Scientist: The target is a bacterial PadR family transcriptional regulator, and the binder is a nanobody.
Target sequence: MKGTNLGEFEEIALLTILVLKDDAYGVSIKREINEQGKRNISRGALHTALSRLEEKGLLTSKQGQGNEDRGGRPKRYYEVSNKGLAALQEAKEVRDQLWSQVPAFRLQ
Starting binder sequence: QVQLVESGGGLVQAEGSLRLSCLVSGDVVSLDIMGWYRQAPGKQREFVARISDTGRIYYADSVRGRFTISKDNSKKTLYLQMGSLQPEDTAVYYCRLISDRVYWGQGTQVTVSS

Here is the predicted structure of the unmutated complex.
Amino acid sequence: MKGTNLGEFEEIALLTILVLKDDAYGVSIKREINEQGKRNISRGALHTALSRLEEKGLLTSKQGQGNEDRGGRPKRYYEVSNKGLAALQEAKEVRDQLWSQVPAFRLQ
Amino acid sequence: QVQLVESGGGLVQAEGSLRLSCLVSGDVVSLDIMGWYRQAPGKQREFVARISDTGRIYYADSVRGRFTISKDNSKKTLYLQMGSLQPEDTAVYYCRLISDRVYWGQGTQVTVSS
Repeated sequence: MKGTNLGEFEEIALLTILVLKDDAYGVSIKREINEQGKRNISRGALHTALSRLEEKGLLTSKQGQGNEDRGGRPKRYYEVSNKGLAALQEAKEVRDQLWSQVPAFRLQ
Repeated sequence: QVQLVESGGGLVQAEGSLRLSCLVSGDVVSLDIMGWYRQAPGKQREFVARISDTGRIYYADSVRGRFTISKDNSKKTLYLQMGSLQPEDTAVYYCRLISDRVYWGQGTQVTVSS
């Protein structure tokens, strides 16, 4: 299982891309991570992270059509690869297994 | 300033229908990604439906086939037609827009009685 140990941010990024589906491009991913993930990631830092995830084969990207009529630039859309899905599932299974062993706790 | 205002909520009997509207006011950069979320008492806010910037539509499994999302860009309004409503659909429904930033509405209450 070498090369499948996801960092916390990597897991959040991959999950965010899955949530966004075909809306997953740089700006939307950044907005979603910062809003739902309670982060303050910059666009540059996100781009670096996404590039590294793509290099690891955990996601793929393609350039889509921009909004030419409004002068919009083409967007680069991201998808989680089968390898990325497998890595996410493995991380979830480990976490779920450990949680199932945690005695009941209260946040009261 | 950009504001999202939901309307159309209320009390309805099981198997009934409601139509929610969400008006986007102010100078918004784009209406690229809009959707509906809901939050029942004591639960986390959950996804209901979304229209992508390419027009593709997504639904949560729990509402697929019963709810229909649509958008009228000329009126800057997002709609949610809710049919076959069940008590489990009782929640505050929120409109969401991902544009230059994420915008949320204040929510509209939907209560489905048995």

Colleague: Every structure and every outcome we discuss here is computed by a model; none of it has been measured in the lab.

Scientist: Take R50F first. What does Arg50 do before the replacement?

Colleague: Numbering is sequential along each chain, and that puts Arg50 in CDR2. The starting design has no trustworthy modelled pose, so its contacts can't be read. Predicted affinity falls with phenylalanine, and the mutant's pose is just as unclear. Losing a positive charge may be the cost, but no contact confirms it. The start remains the baseline.

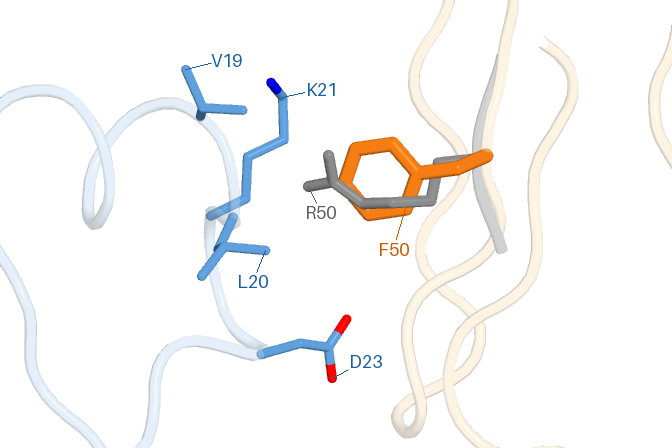
R50F, with the old side chain in gray, the new one in orange and target residues Val19, Leu20, Lys21 and Asp23 in blue. Dashes in these pictures mark polar contacts in a single prediction; the text counts only contacts that most of the models share.

Scientist: What about Y58D, also in CDR2?

Colleague: Tyr58's contacts are equally hidden in the starting design. This replacement swaps a large aromatic side chain for a small, negatively charged one, and predicted affinity falls. With no reliable pose for the mutant, the contacts offer no explanation. The baseline stands.

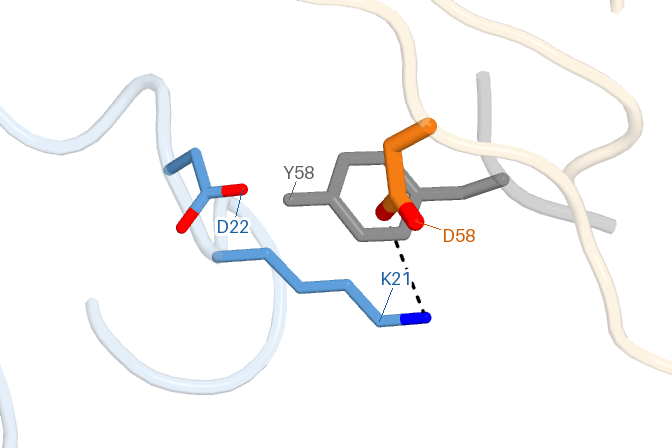
Y58D, shown beside target residues Lys21 and Asp22.

Scientist: Back at Arg50, R50E reverses the charge instead of just removing it. How does that do?

Colleague: Arg50's role is still unreadable, and so is that of Glu50. Predicted affinity falls here too. Both replacements tried at this position remove the positive charge, so the start may benefit from it, though that is only an inference. Arg50 stays.

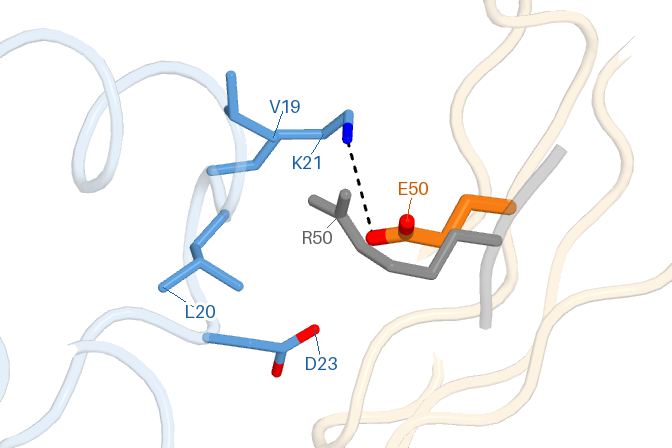
R50E, shown with target residues Val19, Leu20, Lys21 and Asp23.

Scientist: And Y58F? It keeps the ring and drops only the hydroxyl.

Colleague: Even so, predicted affinity falls. Neither version has a pose clear enough to show what Tyr58 touches. Since phenylalanine keeps the aromatic ring, the hydroxyl is probably useful. The baseline is unchanged.

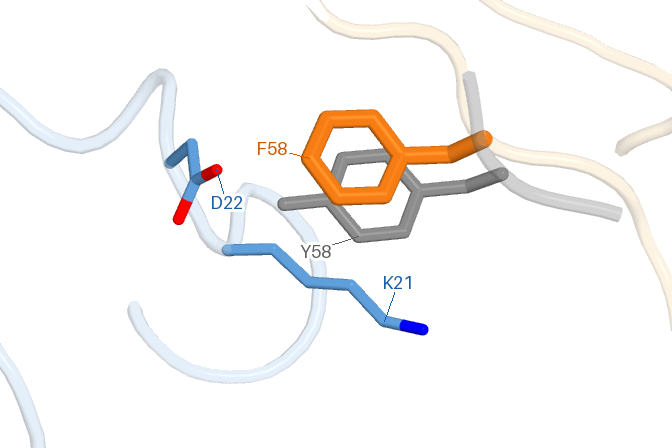
Y58F, shown with target residues Lys21 and Asp22.

Scientist: Now CDR3: I98M, one nonpolar side chain for another. Does it matter?

Colleague: Ile98 starts with no readable contacts. Predicted affinity rises with methionine, and this mutant becomes the baseline. Met98 rests against the target's Ser28, Arg31 and Glu32. Its longer nonpolar chain may reach that surface more easily, though we can't see what Ile98 was doing.

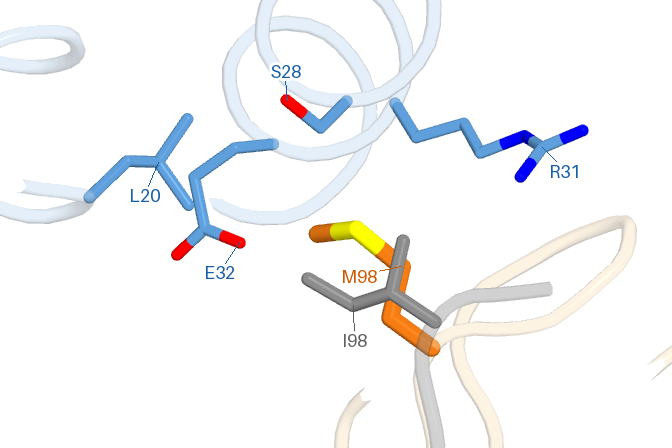
I98M, shown with target residues Leu20, Ser28, Arg31 and Glu32.

Scientist: On that new baseline, consider I33Y in CDR1. What is Ile33 touching?

Colleague: It packs against the target's Asp23. With tyrosine, predicted affinity falls sharply and the reliable pose disappears. The larger side chain may not fit this particular arrangement, but the contacts don't settle it. Ile33 stays.

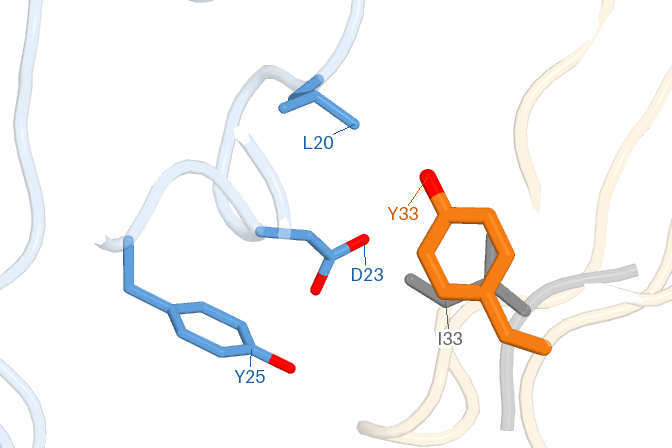
I33Y, shown with target residues Leu20, Asp23 and Tyr25.

Scientist: R101G strips a CDR3 side chain away altogether. What is lost?

Colleague: Very little: Arg101 has no lasting contact with the target, and predicted affinity holds steady. Gly101 merely grazes the target's Arg31. An arginine that isn't engaging the target probably has little to lose. The baseline keeps Arg101.

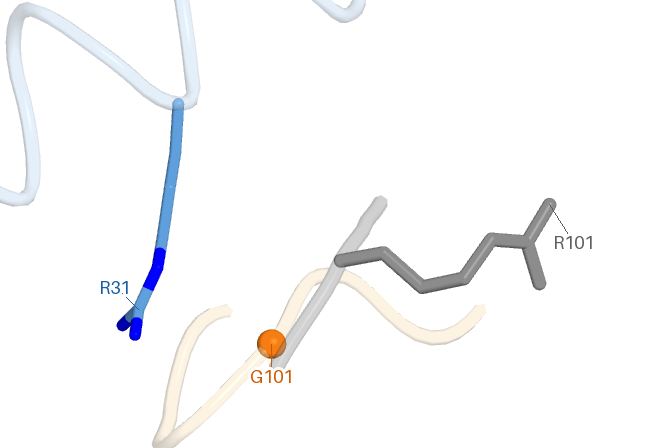
R101G, shown with target residue Arg31.

Scientist: Next is a combined mutant, I33N/D53Y/Y58Q/M98S. What do those four residues contribute beforehand?

Colleague: Ile33 packs on Asp23, and Met98 on Ser28, Arg31 and Glu32. In CDR2, Tyr58 packs on Lys21 and Asp22 and hydrogen-bonds to Asp22. Asp53 has a mixed role: it forms a salt bridge with the target's Lys75 and hydrogen bonds to Asp23 and Tyr25, yet its negative charge sits close to that of Asp23.

Predicted affinity falls sharply, and no dependable pose remains. Two nonpolar contacts become polar ones, which may hurt, but the four replacements can't be separated. None is carried forward.

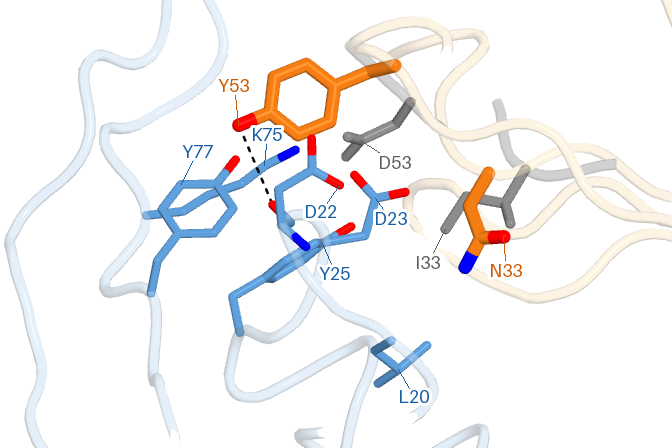
D53Y and I33N from the combined mutant, shown with target residues Leu20, Asp22, Asp23, Tyr25, Lys75 and Tyr77.

Scientist: Another combination: S52Y/D53S/R56S/M98L. What is at stake there?

Colleague: Ser52 only brushes Asp22 and Asp23, while Arg56 makes a salt bridge with Asp22. Asp53 and Met98 have the contacts I just described.

Predicted affinity rises, and all four replacements enter the baseline. The binder shifts on the target. Tyr52 now packs on Val19, Leu20 and Lys21, and its side chain hydrogen-bonds to the backbone of Val19. Ser53 keeps the backbone hydrogen bond to Asp23 and adds another. Ser56 and Leu98 touch only lightly.

There are costs: Arg50 loses its salt bridge with Asp23, and the binder's Asp32 now sits near that same negative charge. Tyr52's broad new contact plausibly helps, but this mutant can't show which replacement deserves the credit.

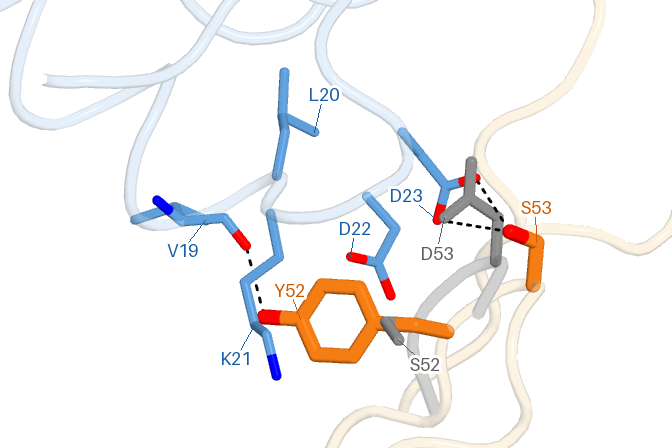
D53S and S52Y, with the old binder laid onto the new pose and target residues Val19, Leu20, Lys21, Asp22 and Asp23 shown.

Scientist: Does Ser53 have room for something bigger, as in S53Y?

Colleague: Ser53 hydrogen-bonds to the target's Asp23 through its backbone and makes a further hydrogen bond there. With tyrosine, predicted affinity falls sharply and the pose is no longer reliable. The likely problem is bulk where a small residue sits. Ser53 stays.

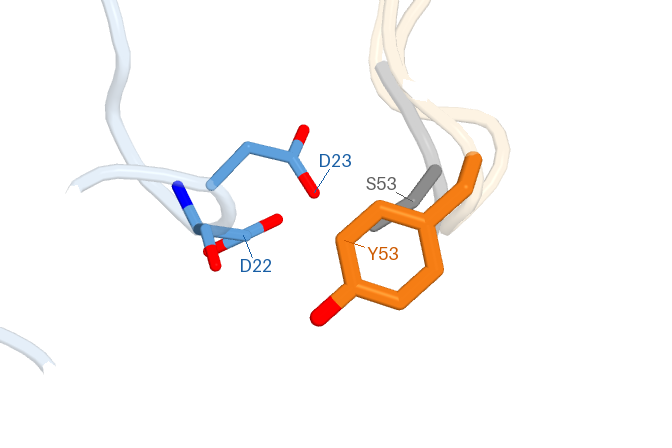
S53Y, with the mutant laid onto the earlier design's pose and target residues Asp22 and Asp23 shown.

Scientist: Then Y52M, next door. Can a flexible nonpolar chain stand in for Tyr52?

Colleague: Tyr52 packs on Val19, Leu20 and Lys21 and hydrogen-bonds to Val19's backbone. Predicted affinity falls sharply. Met52 still packs, now on Leu20 and Asp23, and Tyr58 gains a contact with Lys21. The hydrogen bond is gone, however, and methionine's side chain is poorly suited to replacing it. Tyr52 remains in the baseline.

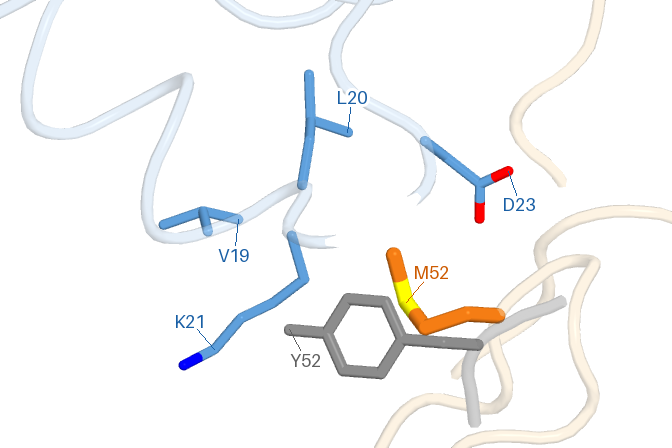
Y52M, shown with target residues Val19, Leu20, Lys21 and Asp23.

Scientist: What about R50G/L98Q/D100H/R101L, mostly in CDR3?

Colleague: Three of the old residues touch lightly: Arg50 at Val19 and Gln36, Leu98 at Leu20, Ser28, Arg31 and Glu32, and Arg101 at Arg31. Asp100 makes a backbone hydrogen bond to Arg31. Predicted affinity falls sharply, with no clear pose left. Making Leu98 polar could contribute, but the combination hides each replacement's share. The baseline keeps all four old residues.

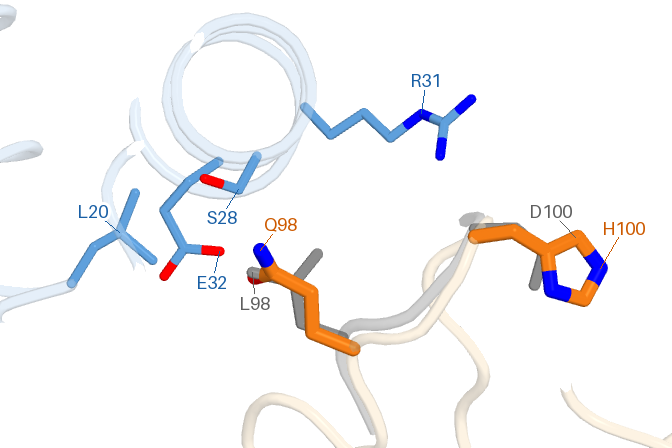
L98Q and D100H, with the mutant laid onto the earlier design's pose and target residues Leu20, Ser28, Arg31 and Glu32 shown.

Scientist: The binder's Asp32 sits near the target's Asp23, negative beside negative. What does D32Y do?

Colleague: It removes that clash of charge, yet predicted affinity falls. The mutant takes up a different pose, in which Tyr32 packs on the target's Asn82 and Lys83. The new aromatic side chain may favor that other surface. Asp32 stays.

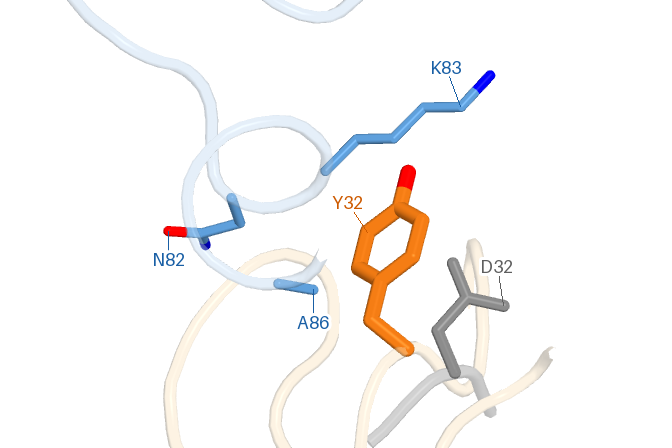
D32Y, with the old binder laid onto the new pose and target residues Asn82, Lys83 and Ala86 shown.

Scientist: Back to position 52, with Y52I. Is a compact nonpolar side chain enough?

Colleague: It would have to replace Tyr52's packing on Val19, Leu20 and Lys21 as well as its hydrogen bond. Predicted affinity falls sharply, and the pose is lost. Isoleucine has neither an aromatic ring nor a polar group, which probably explains it. The baseline holds.

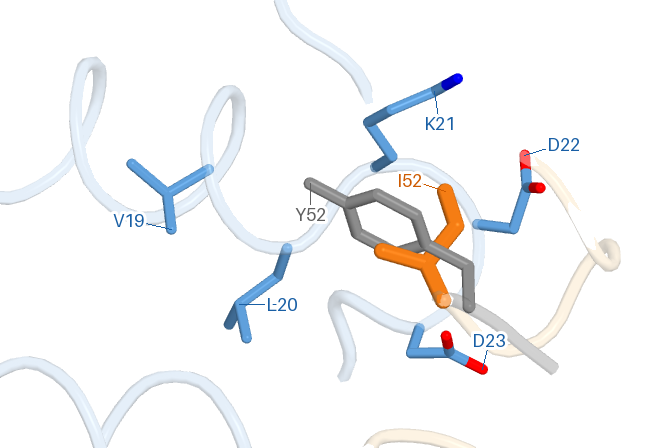
Y52I, with the mutant laid onto the earlier design's pose and target residues Val19, Leu20, Lys21, Asp22 and Asp23 shown.

Scientist: S53D restores the residue the starting design had. Does Asp53 suit the present baseline?

Colleague: Ser53 currently makes its two hydrogen bonds to Asp23. With aspartate back, predicted affinity falls sharply and no firm pose survives. A negative charge facing the target's Asp23 is the likely trouble. Ser53 is kept.

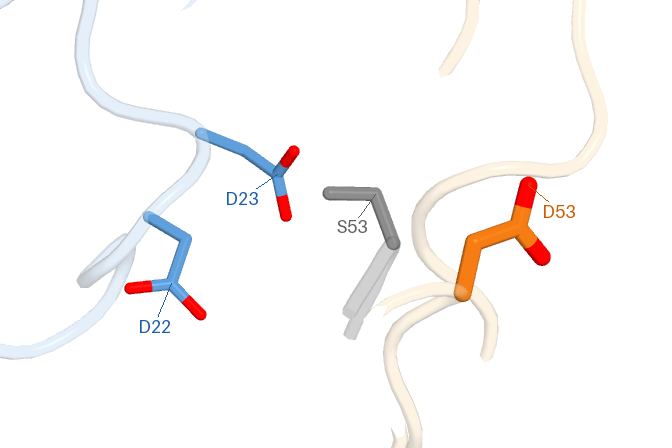
S53D, with the mutant laid onto the earlier design's pose and target residues Asp22 and Asp23 shown.

Scientist: And Y52R? Arginine is long and can form hydrogen bonds.

Colleague: Tyr52's packing and its bond to Val19 are again what's at risk. Predicted affinity falls sharply, without a usable pose. Hydrogen-bonding ability alone seems not to be enough; arginine lacks the aromatic ring and brings a positive charge near the target's Lys21. Tyr52 stays.

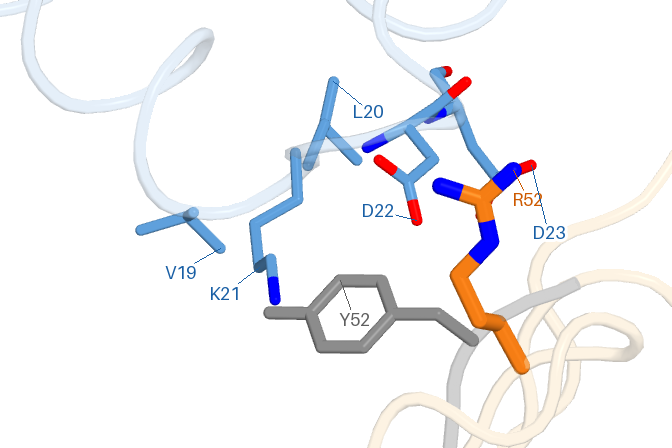
Y52R, with the mutant laid onto the earlier design's pose and target residues Val19, Leu20, Lys21, Asp22 and Asp23 shown.

Scientist: Consider Y52K/R96K/L98H/V102D. What do the CDR3 residues do before the change?

Colleague: Arg96 forms salt bridges with the target's Glu32 and Glu35 and packs on Gln36. Val102 packs on Glu35, and Leu98 has its light contacts. Tyr52 is as before.

Predicted affinity falls sharply, and the pose becomes unreliable. V102D puts a negative charge near Glu35, a plausible handicap, but nothing separates it from the other three replacements. The baseline is unchanged.

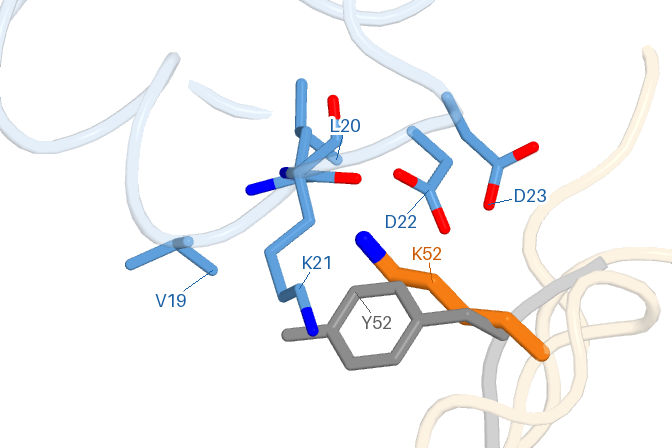
Y52K from the combined mutant, laid onto the earlier design's pose, with target residues Val19, Leu20, Lys21, Asp22 and Asp23 shown.

Scientist: R96L tests Arg96 by itself. Can leucine hold that spot?

Colleague: Arg96's salt bridges and packing are all exposed to this one replacement. Predicted affinity falls sharply. Leu96 finds no lasting contact, and although Arg50 picks up a salt bridge with Glu32, that doesn't make up the loss. Leucine has no charge to pair with the two glutamates. Arg96 stays.

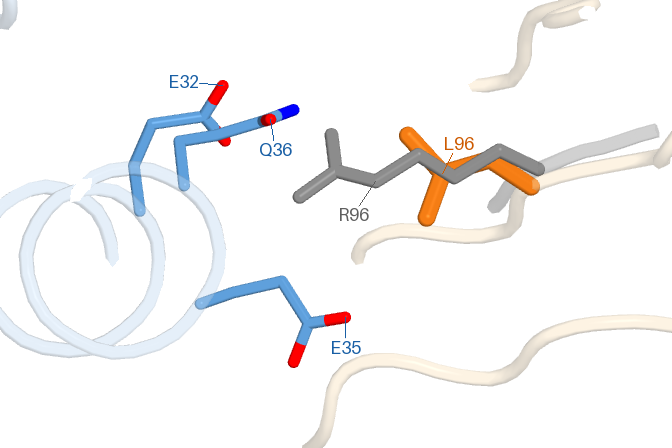
R96L, shown with target residues Glu32, Glu35 and Gln36.

Scientist: I33Y again, this time on the present baseline. What does Ile33 touch now?

Colleague: It packs on Leu20 and Asp23. Predicted affinity rises with tyrosine, and the mutant becomes the baseline. Tyr33 packs on the same two residues, while Leu98 settles more firmly on Arg31 and Ser99 gains a backbone hydrogen bond to it. Asp32 no longer crowds Asp23. A larger aromatic surface probably helps here; the earlier fall came with different residues at 52, 53, 56 and 98, so the setting seems to matter.

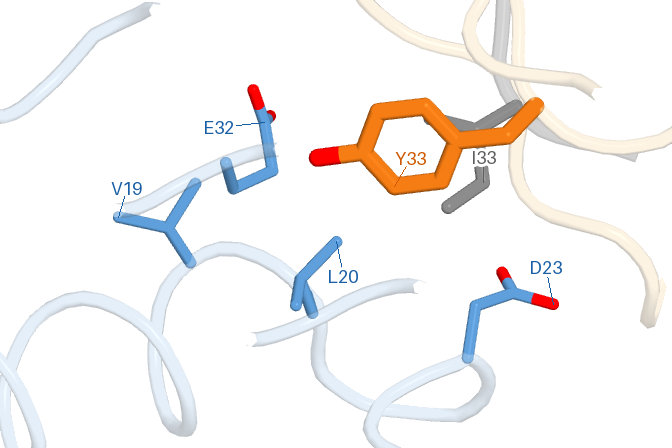
I33Y on the later baseline, shown with target residues Val19, Leu20, Asp23 and Glu32.

Scientist: So which design is best overall?

Colleague: This latest mutant. Compared with the start it carries I33Y/S52Y/D53S/R56S/I98L, and its predicted affinity is far higher. The modelled interface is only moderately confident, and whether it really binds is unknown.
Final binder sequence: QVQLVESGGGLVQAEGSLRLSCLVSGDVVSLDYMGWYRQAPGKQREFVARIYSTGSIYYADSVRGRFTISKDNSKKTLYLQMGSLQPEDTAVYYCRLLSDRVYWGQGTQVTVSS

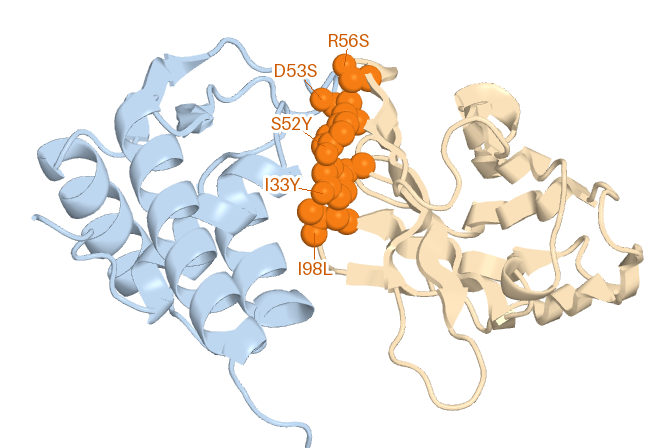
The whole final complex, with the target in pale blue, the binder in pale orange and the side chains that differ from the start as orange spheres.

Scientist: What does this target want from a binder, then?

Colleague: The predictions favor tyrosine at 52, where an aromatic ring and a hydrogen-bonding group work together against Val19, Leu20 and Lys21. Methionine, isoleucine and arginine each fail to replace it. Position 53 wants something small, polar and uncharged beside Asp23; in the later pose, both bulk and negative charge are costly.

Position 96 needs arginine's positive charge for Glu32 and Glu35. Position 98 appears to want a nonpolar side chain against Arg31 and Glu32: methionine improves on isoleucine, while leucine arrives only in company. Polar residues there appear only in combinations that do poorly, so their own effect is unproven.

Tyrosine at 33 is favored once the rest of the interface suits it. Arg50 and Tyr58 are worth keeping, though they were tested singly only in the starting design, where no contacts can be read. Asp32 is also better kept than changed to tyrosine, despite its charge. Position 101 tolerates glycine, at least in the earlier baseline.

Above all, avoid adding negative charge near Asp23, and don't trade the arginine facing the glutamates for a nonpolar side chain.